# Substitutions in a nanobody against an Hpt domain protein

The target is an Hpt domain-containing protein from Pseudaminobacter arsenicus.

Target sequence: MAASWQHDRKFKISSDPFSPLRLRFLTRCRDHLATLKAVKHSGGALAATDDALVRTVHSLSGAGGTFGFHELSERAYRLETLLLAETKADPVELGAALDALIQQIEIVLE

Starting nanobody, numbered sequentially along the chain: QVQLVETGGGLVQPGGSLRLSCTASGFTRVILMGTWYRQAPGKQRELVAVIDGYDDATNYTDSVRGRFTISRDNTKNMVYLQMNSLKPEDTAVYYCNVGGARSWGQGTQVTVSS

The predicted pose of the binder on its target:
């Protein structure tokens, strides 16, 4: 019954009638990137309880998928899952997920 | 796993109205993105309306702007599409999505015909 979301194509950015919202999302991604880098440089321990970080990562996961940035969405989803897990995630695993998300945002903003 | 169920479709005359509902079950977080897509026979699925729950910004494809309104209710994990002044070219299967969903629902058929 379930169809794979990951195989659906999205509209091209230049021909998409939702380009203003996509551009708004990309502008927001610059601010999110700065926030995520600050978390990385602070060691990340407080990030597990930081509502602003969880909101940022959740927004990237959802809006990324909506606007066709599937790898960004996947990496954001991974980090969100680790942050919300009932069992505290391994700091090494959290750091790797954060690094992967940061890298993907930088690719998207190039 | 998020499950999506679209309801509220039907057969209406041109100029009529319908309200579509999207229930997202298994989704335990606040919905931050709500979307509606549609697919007419033989055409690609197109994005119709978006609501970004981060700041409640909305946008619409040009052909529905001023006629359709997307909204959400996080207390019930629901996204809505109010469709007014319906035209035959709005005939399609309508699909919702929410941020984080990994699959499509069944969709709901909207048919606008005299």
């Amino acid at each position: 019954m379930a169809a794979s979301w990951q195989h659906d194509r999205k509209f091209k950015i230049s021909s998409d009638p939702f380009s203003p919202l996509r551009l708004r999302f990309l502008t927001r991604c610059r601010d999110h990137l700065a926030t995520l880098k600050a978390v990385k440089h602070s060691g990340g321990a407080l990030a597990a309880t930081d509502d602003a970080l969880v909101r940022t990562v959740h927004s990237l996961s959802g809006a990324g998928g909506t606007f066709g940035f599937h790898e960004l969405s996947e990496r954001a989803y991974r980090l969100e899952t680790l942050l919300l897990a009932e069992t505290k995630a391994d700091p090494v695993e959290l750091g790797a997920a954060l690094d992967a998300l940061i890298q993907q945002i930088e690719i998207v903003l190039e | 796993q998020v499950q999506l169920v679209e309801t509220g479709g039907g057969l209406v005359q041109p100029g009529g109205s319908l309200r579509l509902s999207c229930t997202a079950s298994g989704f335990t977080r606040v919905i931050l993105m709500g979307t509606w897509y549609r697919q007419a026979p033989g055409k690609q699925r197109e994005l119709v309306a978006v609501i970004d729950g981060y700041d409640d910004a909305t946008n619409y494809t040009d052909s529905v702007r001023g006629r359709f309104t997307i909204s959400r209710d996080n207390t019930k994990n629901m996204v809505y599409l109010q469709m007014n002044s319906l035209k035959p070219e709005d005939t399609a299967v309508y699909y919702c999505n929410v941020g984080g969903a990994r699959s499509w629902g069944q969709g709901t058929q909207v048919t606008v015909s005299s």

All structures and binding outcomes here come from prediction, not measurement.

## Asparagine 97 to serine, arginine 102 to tyrosine

In the binder's CDR3, Asn97 has no steady contact, while Arg102 forms a salt bridge with target Glu74 and rests against Tyr77. What happens when both change?

The variant is predicted to bind more weakly than the start and is dropped. No reliable pose emerges. Losing the charge pair may be responsible, but neither substitution is tested alone.

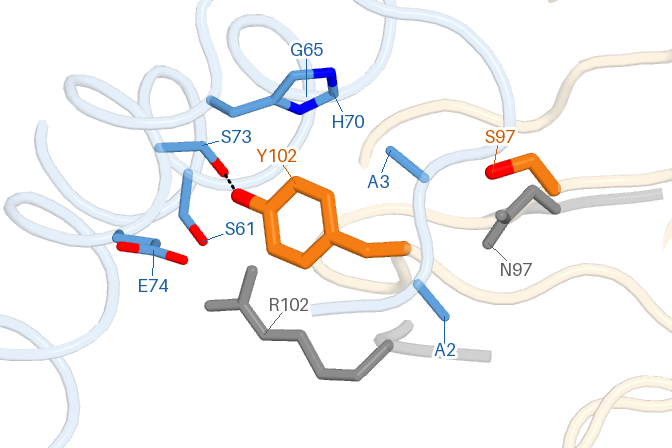
Arginine 102 to tyrosine and asparagine 97 to serine, with old side chains gray, new ones orange, and target residues, including Ser73 and Glu74, blue. Here and below, any dashes link polar atoms that lie close in one sampled model; the text follows the consensus of the predictions, so the two can differ.

## Arginine 29 to asparagine

Binder Arg29, in CDR1, lies against target His58 and Leu84. Does a shorter, neutral side chain matter here?

Predicted binding is about the same, so the starting design stays. Asn29 makes no steady contact, suggesting that the arginine's packing contributes little at this stage.

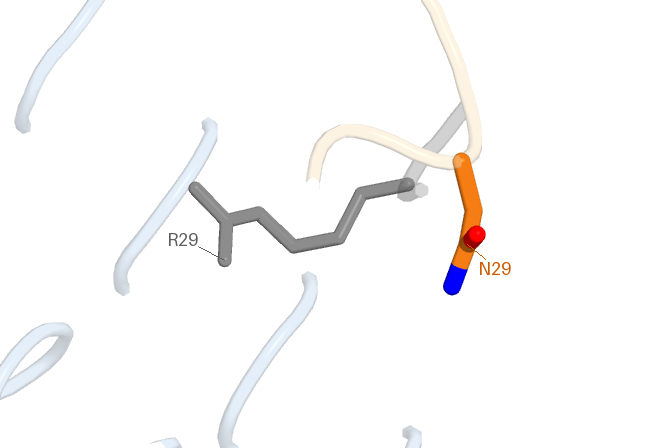
Arginine 29 to asparagine, with the old binder overlaid on the new pose and no target residue near enough to draw.

## Phenylalanine 27 to proline, tyrosine 54 to glycine

Binder Phe27, in CDR1, grazes target His58, and Tyr54, in CDR2, packs against target Arg28 and His32. How does the design fare without these rings?

It is predicted to bind more weakly, has no dependable pose, and is discarded. Glycine removes a packing surface and proline restricts the backbone, so either could be responsible.

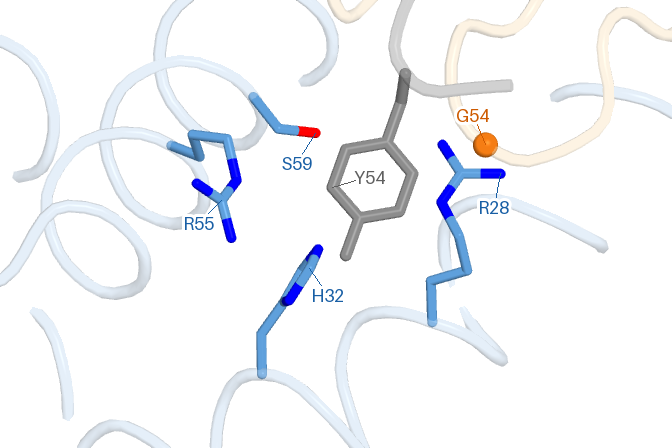
Tyrosine 54 to glycine, near target Arg28, His32, Arg55 and Ser59.

## Asparagine 59 to glycine

Binder Asn59, in CDR2, presses on target Phe18 and Leu21. What does removing its side chain do?

The variant is predicted to bind far more tightly and becomes the best design so far. Gly59 only brushes those residues, while binder Val50 gains contact with target Thr66. Clearing a polar side chain from this hydrophobic patch probably lets the surfaces settle together.

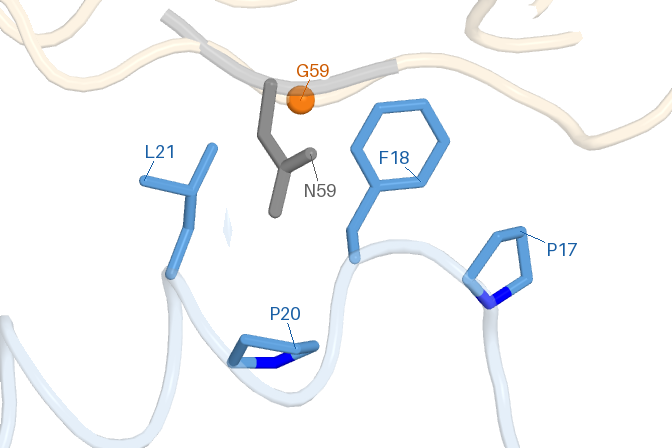
Asparagine 59 to glycine, beside target Pro17, Phe18, Pro20 and Leu21.

## Aspartate 55 to isoleucine

Binder Asp55, in CDR2, forms a salt bridge with target Arg24. How does a hydrophobic side chain compare?

Predicted binding hardly changes, and Asp55 stays. Ile55 packs against target Arg24 and Arg28. Binder Thr35 gains contact with target Thr66, while binder Ala57 loses Arg24. The new packing may offset the lost charge pair.

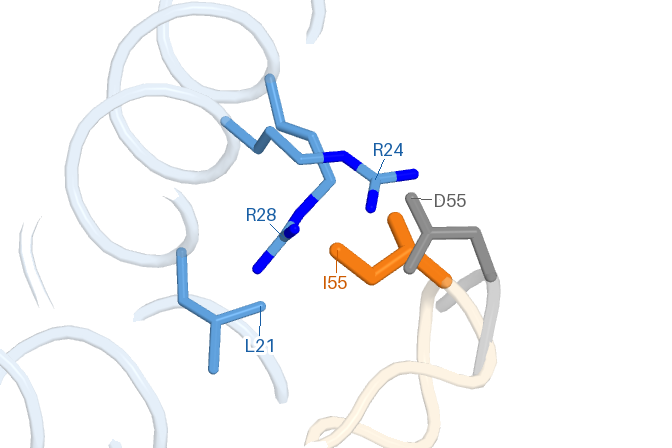
Aspartate 55 to isoleucine, near target Leu21, Arg24 and Arg28.

## Phenylalanine 27 to tyrosine

Binder Phe27 now rests on target His58. What difference does a hydroxyl make?

The two are predicted to bind about equally, so phenylalanine remains. Tyr27 hydrogen bonds to target His58, but that bond may merely replace one to water.

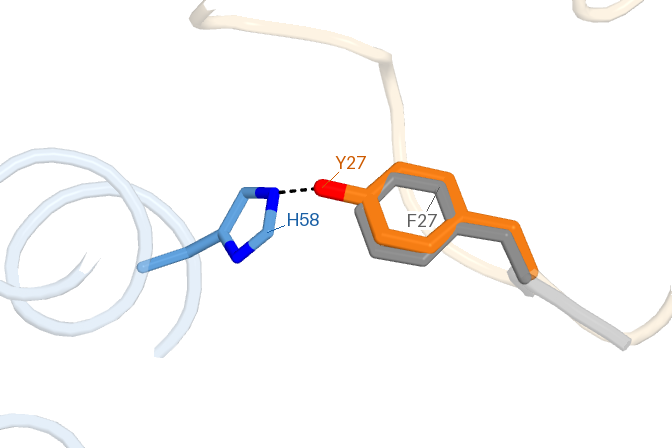
Phenylalanine 27 to tyrosine, beside target His58.

## Tyrosine 54 to lysine

Binder Tyr54 leans on target Arg28. How does a flexible, charged chain do in its place?

This variant is predicted to bind more weakly and is set aside. Lys54 still touches Arg28, and binder Gly99 and Arg102 gain hydrogen bonds to target His58 and Ser73, respectively. However, binder Met33, Val50 and Ala57 each lose some packing. A positive charge probably suits the arginine less than a flat ring does.

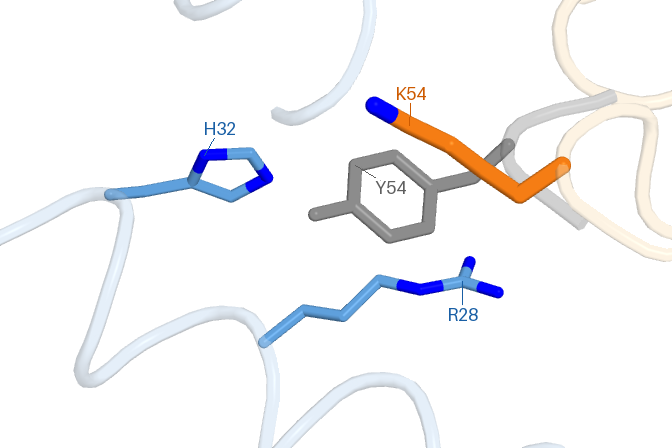
Tyrosine 54 to lysine, near target Arg28 and His32.

## Methionine 33 to valine, glycine 59 to asparagine

Binder Met33, in CDR1, spans target Gly62, Ala63, Thr66 and Phe67, while Gly59 skims target Phe18 and Leu21. What follows from shortening one and enlarging the other?

The pair is predicted to bind more weakly and is not kept. Val33 reaches only target Ala63 and Thr66. Asn59 touches target Pro17 and Leu21 and hydrogen bonds to the Pro17 backbone, but binder Val50, Thr61 and Arg102 lose packing. Restoring asparagine reverses an earlier gain, so valine's own effect is uncertain.

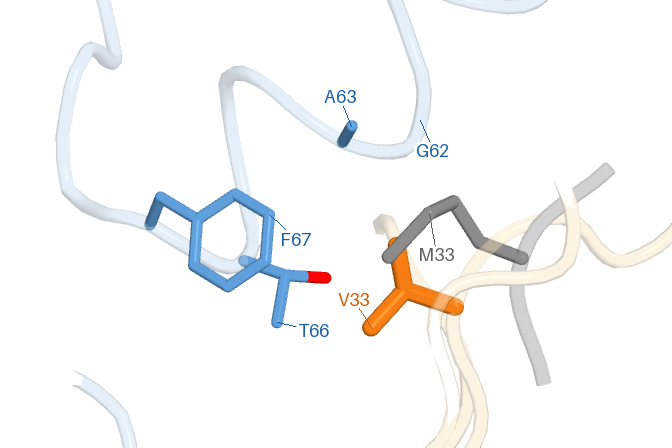
Methionine 33 to valine, facing target Gly62, Ala63, Thr66 and Phe67.

## Tyrosine 54 to tryptophan, threonine 58 to isoleucine

In the binder's CDR2, Tyr54 contacts target Arg28, and Thr58 grazes target Leu21. What do two more hydrophobic residues bring?

The variant is predicted to bind more tightly, and both substitutions carry forward. Trp54 covers target Arg28, His32, Arg55 and Ser59, Ile58 still only grazes Leu21, and binder Arg102 gains a hydrogen bond to target Ser73. The broader ring plausibly helps, though isoleucine may share the credit.

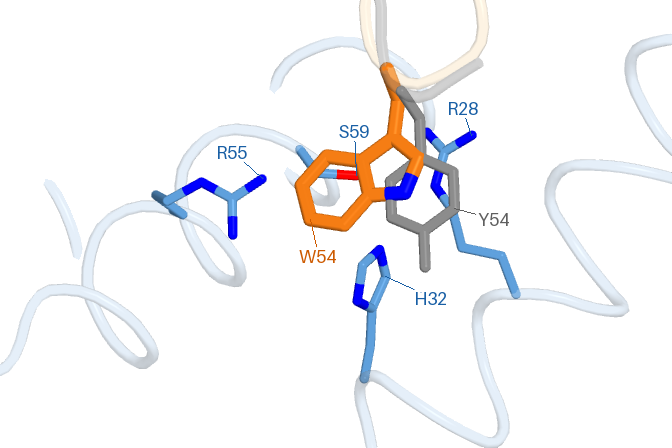
Tyrosine 54 to tryptophan, among target Arg28, His32, Arg55 and Ser59.

## Phenylalanine 27 to tryptophan, aspartate 52 to glycine, isoleucine 58 to arginine

Binder Phe27 now has no steady contact. In CDR2, Asp52 forms a salt bridge with target Arg28, and Ile58 brushes target Leu21. How do these substitutions combine?

The result is predicted to bind far more weakly and is abandoned. Trp27 reaches target His58 and Arg58 brushes Leu21, but Gly52 holds no contact. The missing salt bridge is a likely cause, though the other changes may contribute.

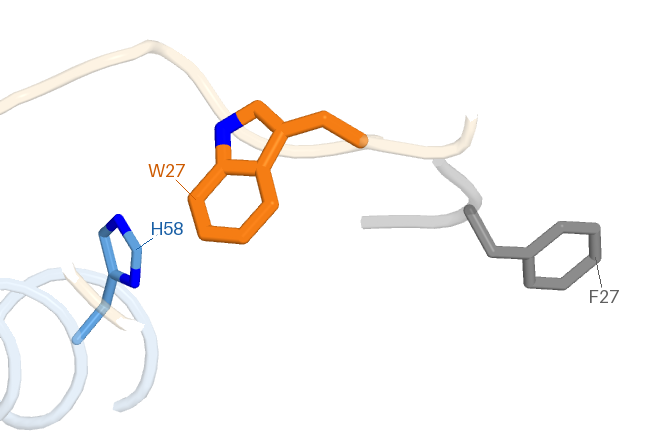
Phenylalanine 27 to tryptophan beside target His58, with the old binder overlaid on the new pose.

## Phenylalanine 27 to isoleucine, leucine 32 to alanine, glycine 34 to alanine

In the binder's CDR1, Leu32 packs against target His58 and Ser59, while Phe27 and Gly34 lack steady contacts. What comes of reshaping this loop?

The variant is predicted to bind more tightly and becomes the best design so far. Ala32 keeps only His58, and Ile27 and Ala34 make no steady contact. Binder Asp55 gains packing against target Arg24, while binder Arg102 loses its hydrogen bonds to target Ser73. These contacts do not explain the gain, and no single substitution can be credited.

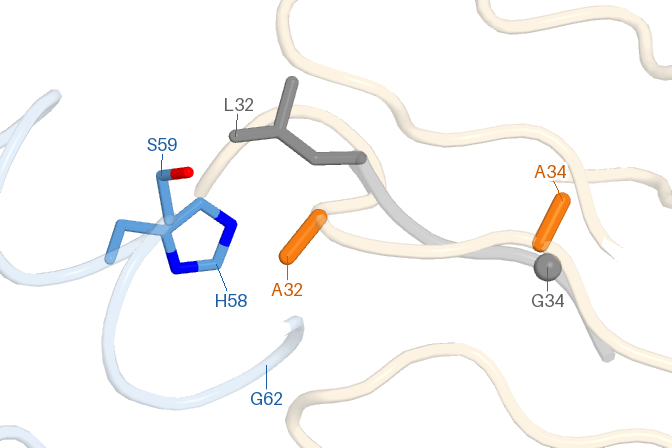
Leucine 32 to alanine and glycine 34 to alanine, near target His58, Ser59 and Gly62.

## Arginine 29 to serine, threonine 35 to glutamine

Binder Arg29 now lies against target Val54 and His58, and Thr35, also in CDR1, skims target Thr66. How do serine and glutamine compare?

They give a variant predicted to bind more weakly, which is dropped. Ser29 hydrogen bonds to target His58, and Gln35 both packs against and hydrogen bonds to Thr66. The new bonds may not repay the cost of shedding water.

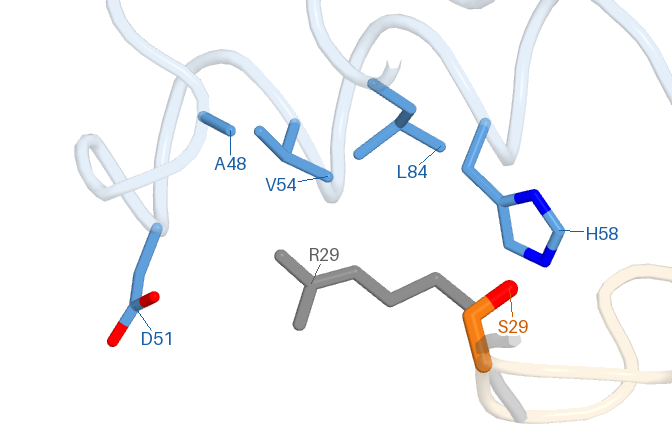
Arginine 29 to serine, near target Val54, His58 and Leu84.

## Glycine 59 to histidine, glycine 99 to arginine

Binder Gly59 brushes target Phe18 and Leu21, and Gly99, in CDR3, brushes target Ser61 and Gly62. What happens when both acquire side chains?

The variant is predicted to bind far more weakly, so both glycines stay. His59 touches target Pro17 and Leu21 and hydrogen bonds to the Pro17 backbone, while Arg99 forms a salt bridge with target Glu80. Yet the pose shifts and binder Thr61 leaves target Phe18, suggesting crowding at one or both sites.

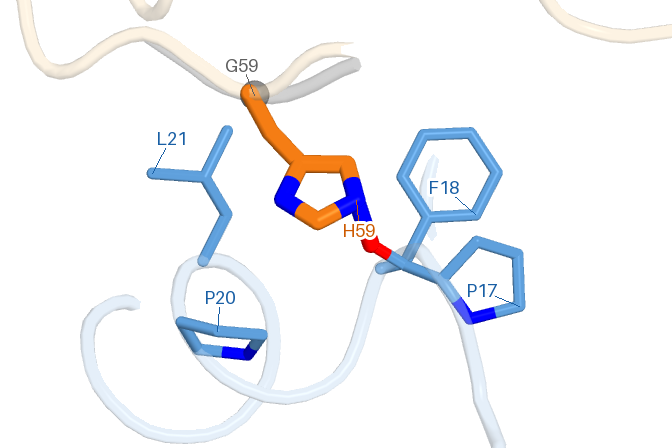
Glycine 59 to histidine, beside target Pro17, Phe18, Pro20 and Leu21.

## Isoleucine 58 to valine

Binder Ile58 has only glancing contact with target Leu21. Does one carbon fewer matter?

The valine variant is predicted to bind more weakly, and isoleucine stays. Val58 grazes Leu21 too, but binder Asp55 loses its packing against target Arg24. Isoleucine may act indirectly, by supporting the shape of CDR2.

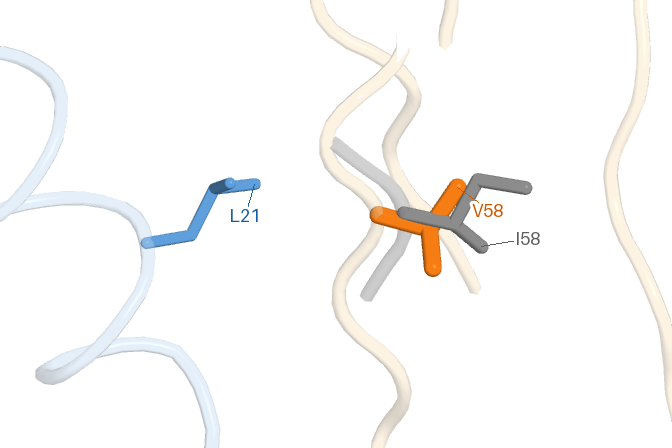
Isoleucine 58 to valine, near target Leu21.

## Isoleucine 31 to leucine, isoleucine 58 to threonine

Binder Ile31, in CDR1, skims target His58, as binder Ile58 skims target Leu21. What does replacing both do?

The variant is predicted to bind far more weakly and is discarded. Both light contacts persist, but binder Asp55 again loses packing against target Arg24. Altered loop shape is a possibility, since the contacts hardly explain so large a drop.

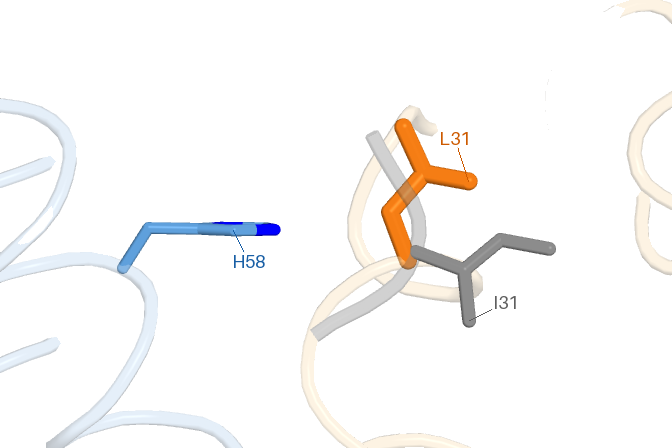
Isoleucine 31 to leucine, near target His58.

## Glycine 59 to aspartate

Binder Gly59 lies lightly against target Phe18 and Leu21. How does a short acidic side chain fare?

It is predicted to bind far more weakly, so glycine remains. Asp59 presses on Leu21 and the pose moves. Binder Trp54 gains target Thr56, but binder Asp55, Thr61 and Arg102 lose packing. Added bulk probably disturbs the fit, and charge suits this hydrophobic patch poorly.

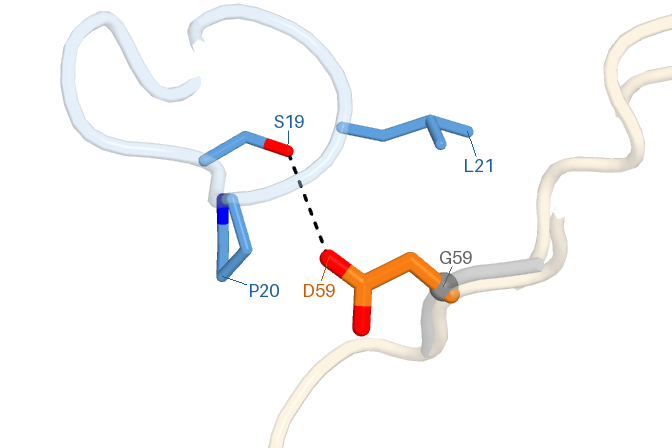
Glycine 59 to aspartate near target Ser19, Pro20 and Leu21, with the old binder overlaid on the new pose.

## Valine 30 to serine, methionine 33 to phenylalanine, aspartate 52 to glutamate

The backbone of binder Val30, in CDR1, hydrogen bonds to target His58. Binder Met33 covers target Gly62, Ala63, Thr66 and Phe67, and binder Asp52 pairs with target Arg28. What happens when all three change?

The variant is predicted to bind far more weakly, yields no trustworthy pose, and is dropped. A rigid ring or a longer acid might fit badly, but the effects cannot be separated.

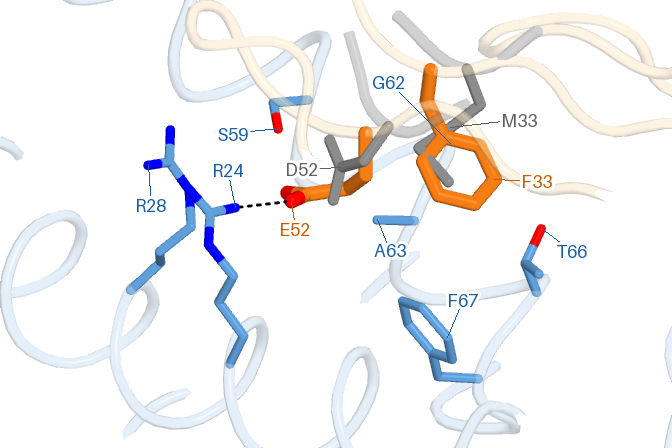
Methionine 33 to phenylalanine and aspartate 52 to glutamate, near target Arg24, Arg28, Thr66 and Phe67.

## Glycine 59 to tyrosine

Binder Gly59 still just brushes target Phe18 and Leu21. What does an aromatic ring do here?

This variant is predicted to bind far more weakly and is set aside. Tyr59 meets target Pro20 and Leu21, and the pose shifts. Binder Arg29 trades target Val54 for Glu80 and Leu84, while binder Met33 and Asp55 lose packing. With asparagine, aspartate and tyrosine all trailing glycine, lack of room is the likeliest explanation.

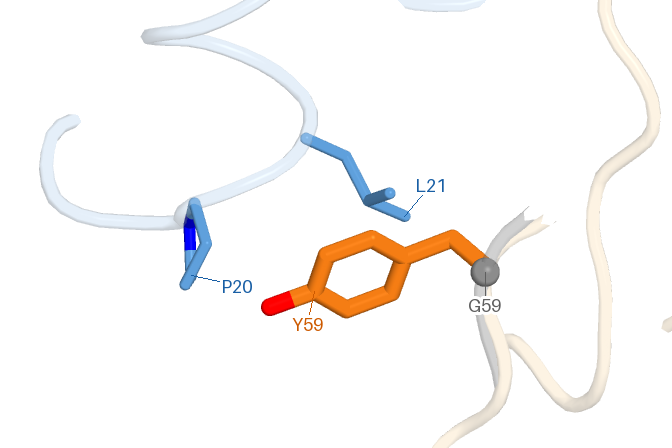
Glycine 59 to tyrosine near target Pro20 and Leu21, with the old binder overlaid on the new pose.

## Arginine 29 to methionine, isoleucine 58 to tyrosine

Binder Arg29 rests on target Val54 and His58, and binder Ile58 grazes target Leu21. How does this pair of replacements fare?

The variant is predicted to bind more weakly and is not kept. Met29 and Tyr58 retain those contacts, and binder Val50 gains target Thr66, so the contacts leave the decline unexplained.

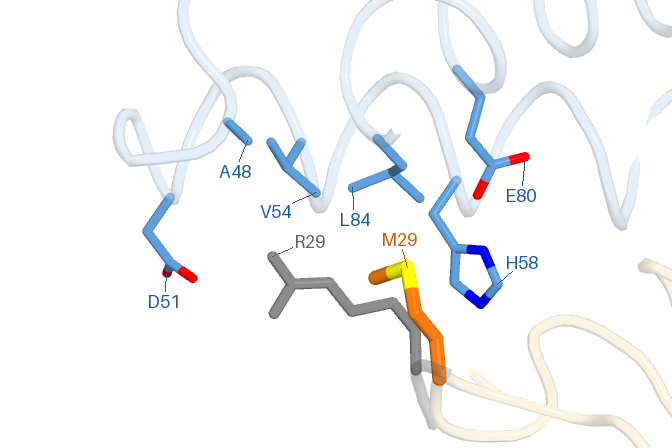
Arginine 29 to methionine, near target Val54, His58, Glu80 and Leu84.

## The final design and what the target favors

The best design overall carries binder Ile27, Ala32, Ala34, Trp54, Ile58 and Gly59. It is predicted to bind far more tightly than the start, with a confidently modelled interface.

Final sequence: QVQLVETGGGLVQPGGSLRLSCTASGITRVIAMATWYRQAPGKQRELVAVIDGWDDAIGYTDSVRGRFTISRDNTKNMVYLQMNSLKPEDTAVYYCNVGGARSWGQGTQVTVSS

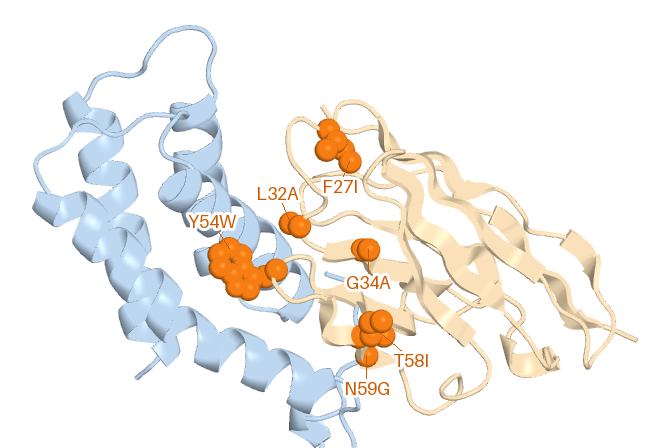
The final complex, with the target pale blue, the binder pale orange, and side chains that differ from the start as orange spheres.

The predictions most clearly favor glycine at binder position 59, probably leaving room for binder Leu47, Val50 and Thr61 to cover the hydrophobic patch at target Phe18 and Leu21. They also favor a broad aromatic residue at binder position 54 against target Arg28, and isoleucine at binder position 58 despite its slight contact.

Elsewhere, the favored design keeps binder Met33's flexible chain across target Gly62, Ala63, Thr66 and Phe67, and binder Val30's backbone bond to target His58. Binder Asp52 and Arg102 supply opposite charges to target Arg28 and Glu74. These positions change only in combinations, so their individual importance is less certain. Binder Asp55 pairs with target Arg24, though isoleucine does about as well.

The predictions argue against a side chain at binder position 59, lysine at 54, and adding polar contacts at the expense of the overall fit.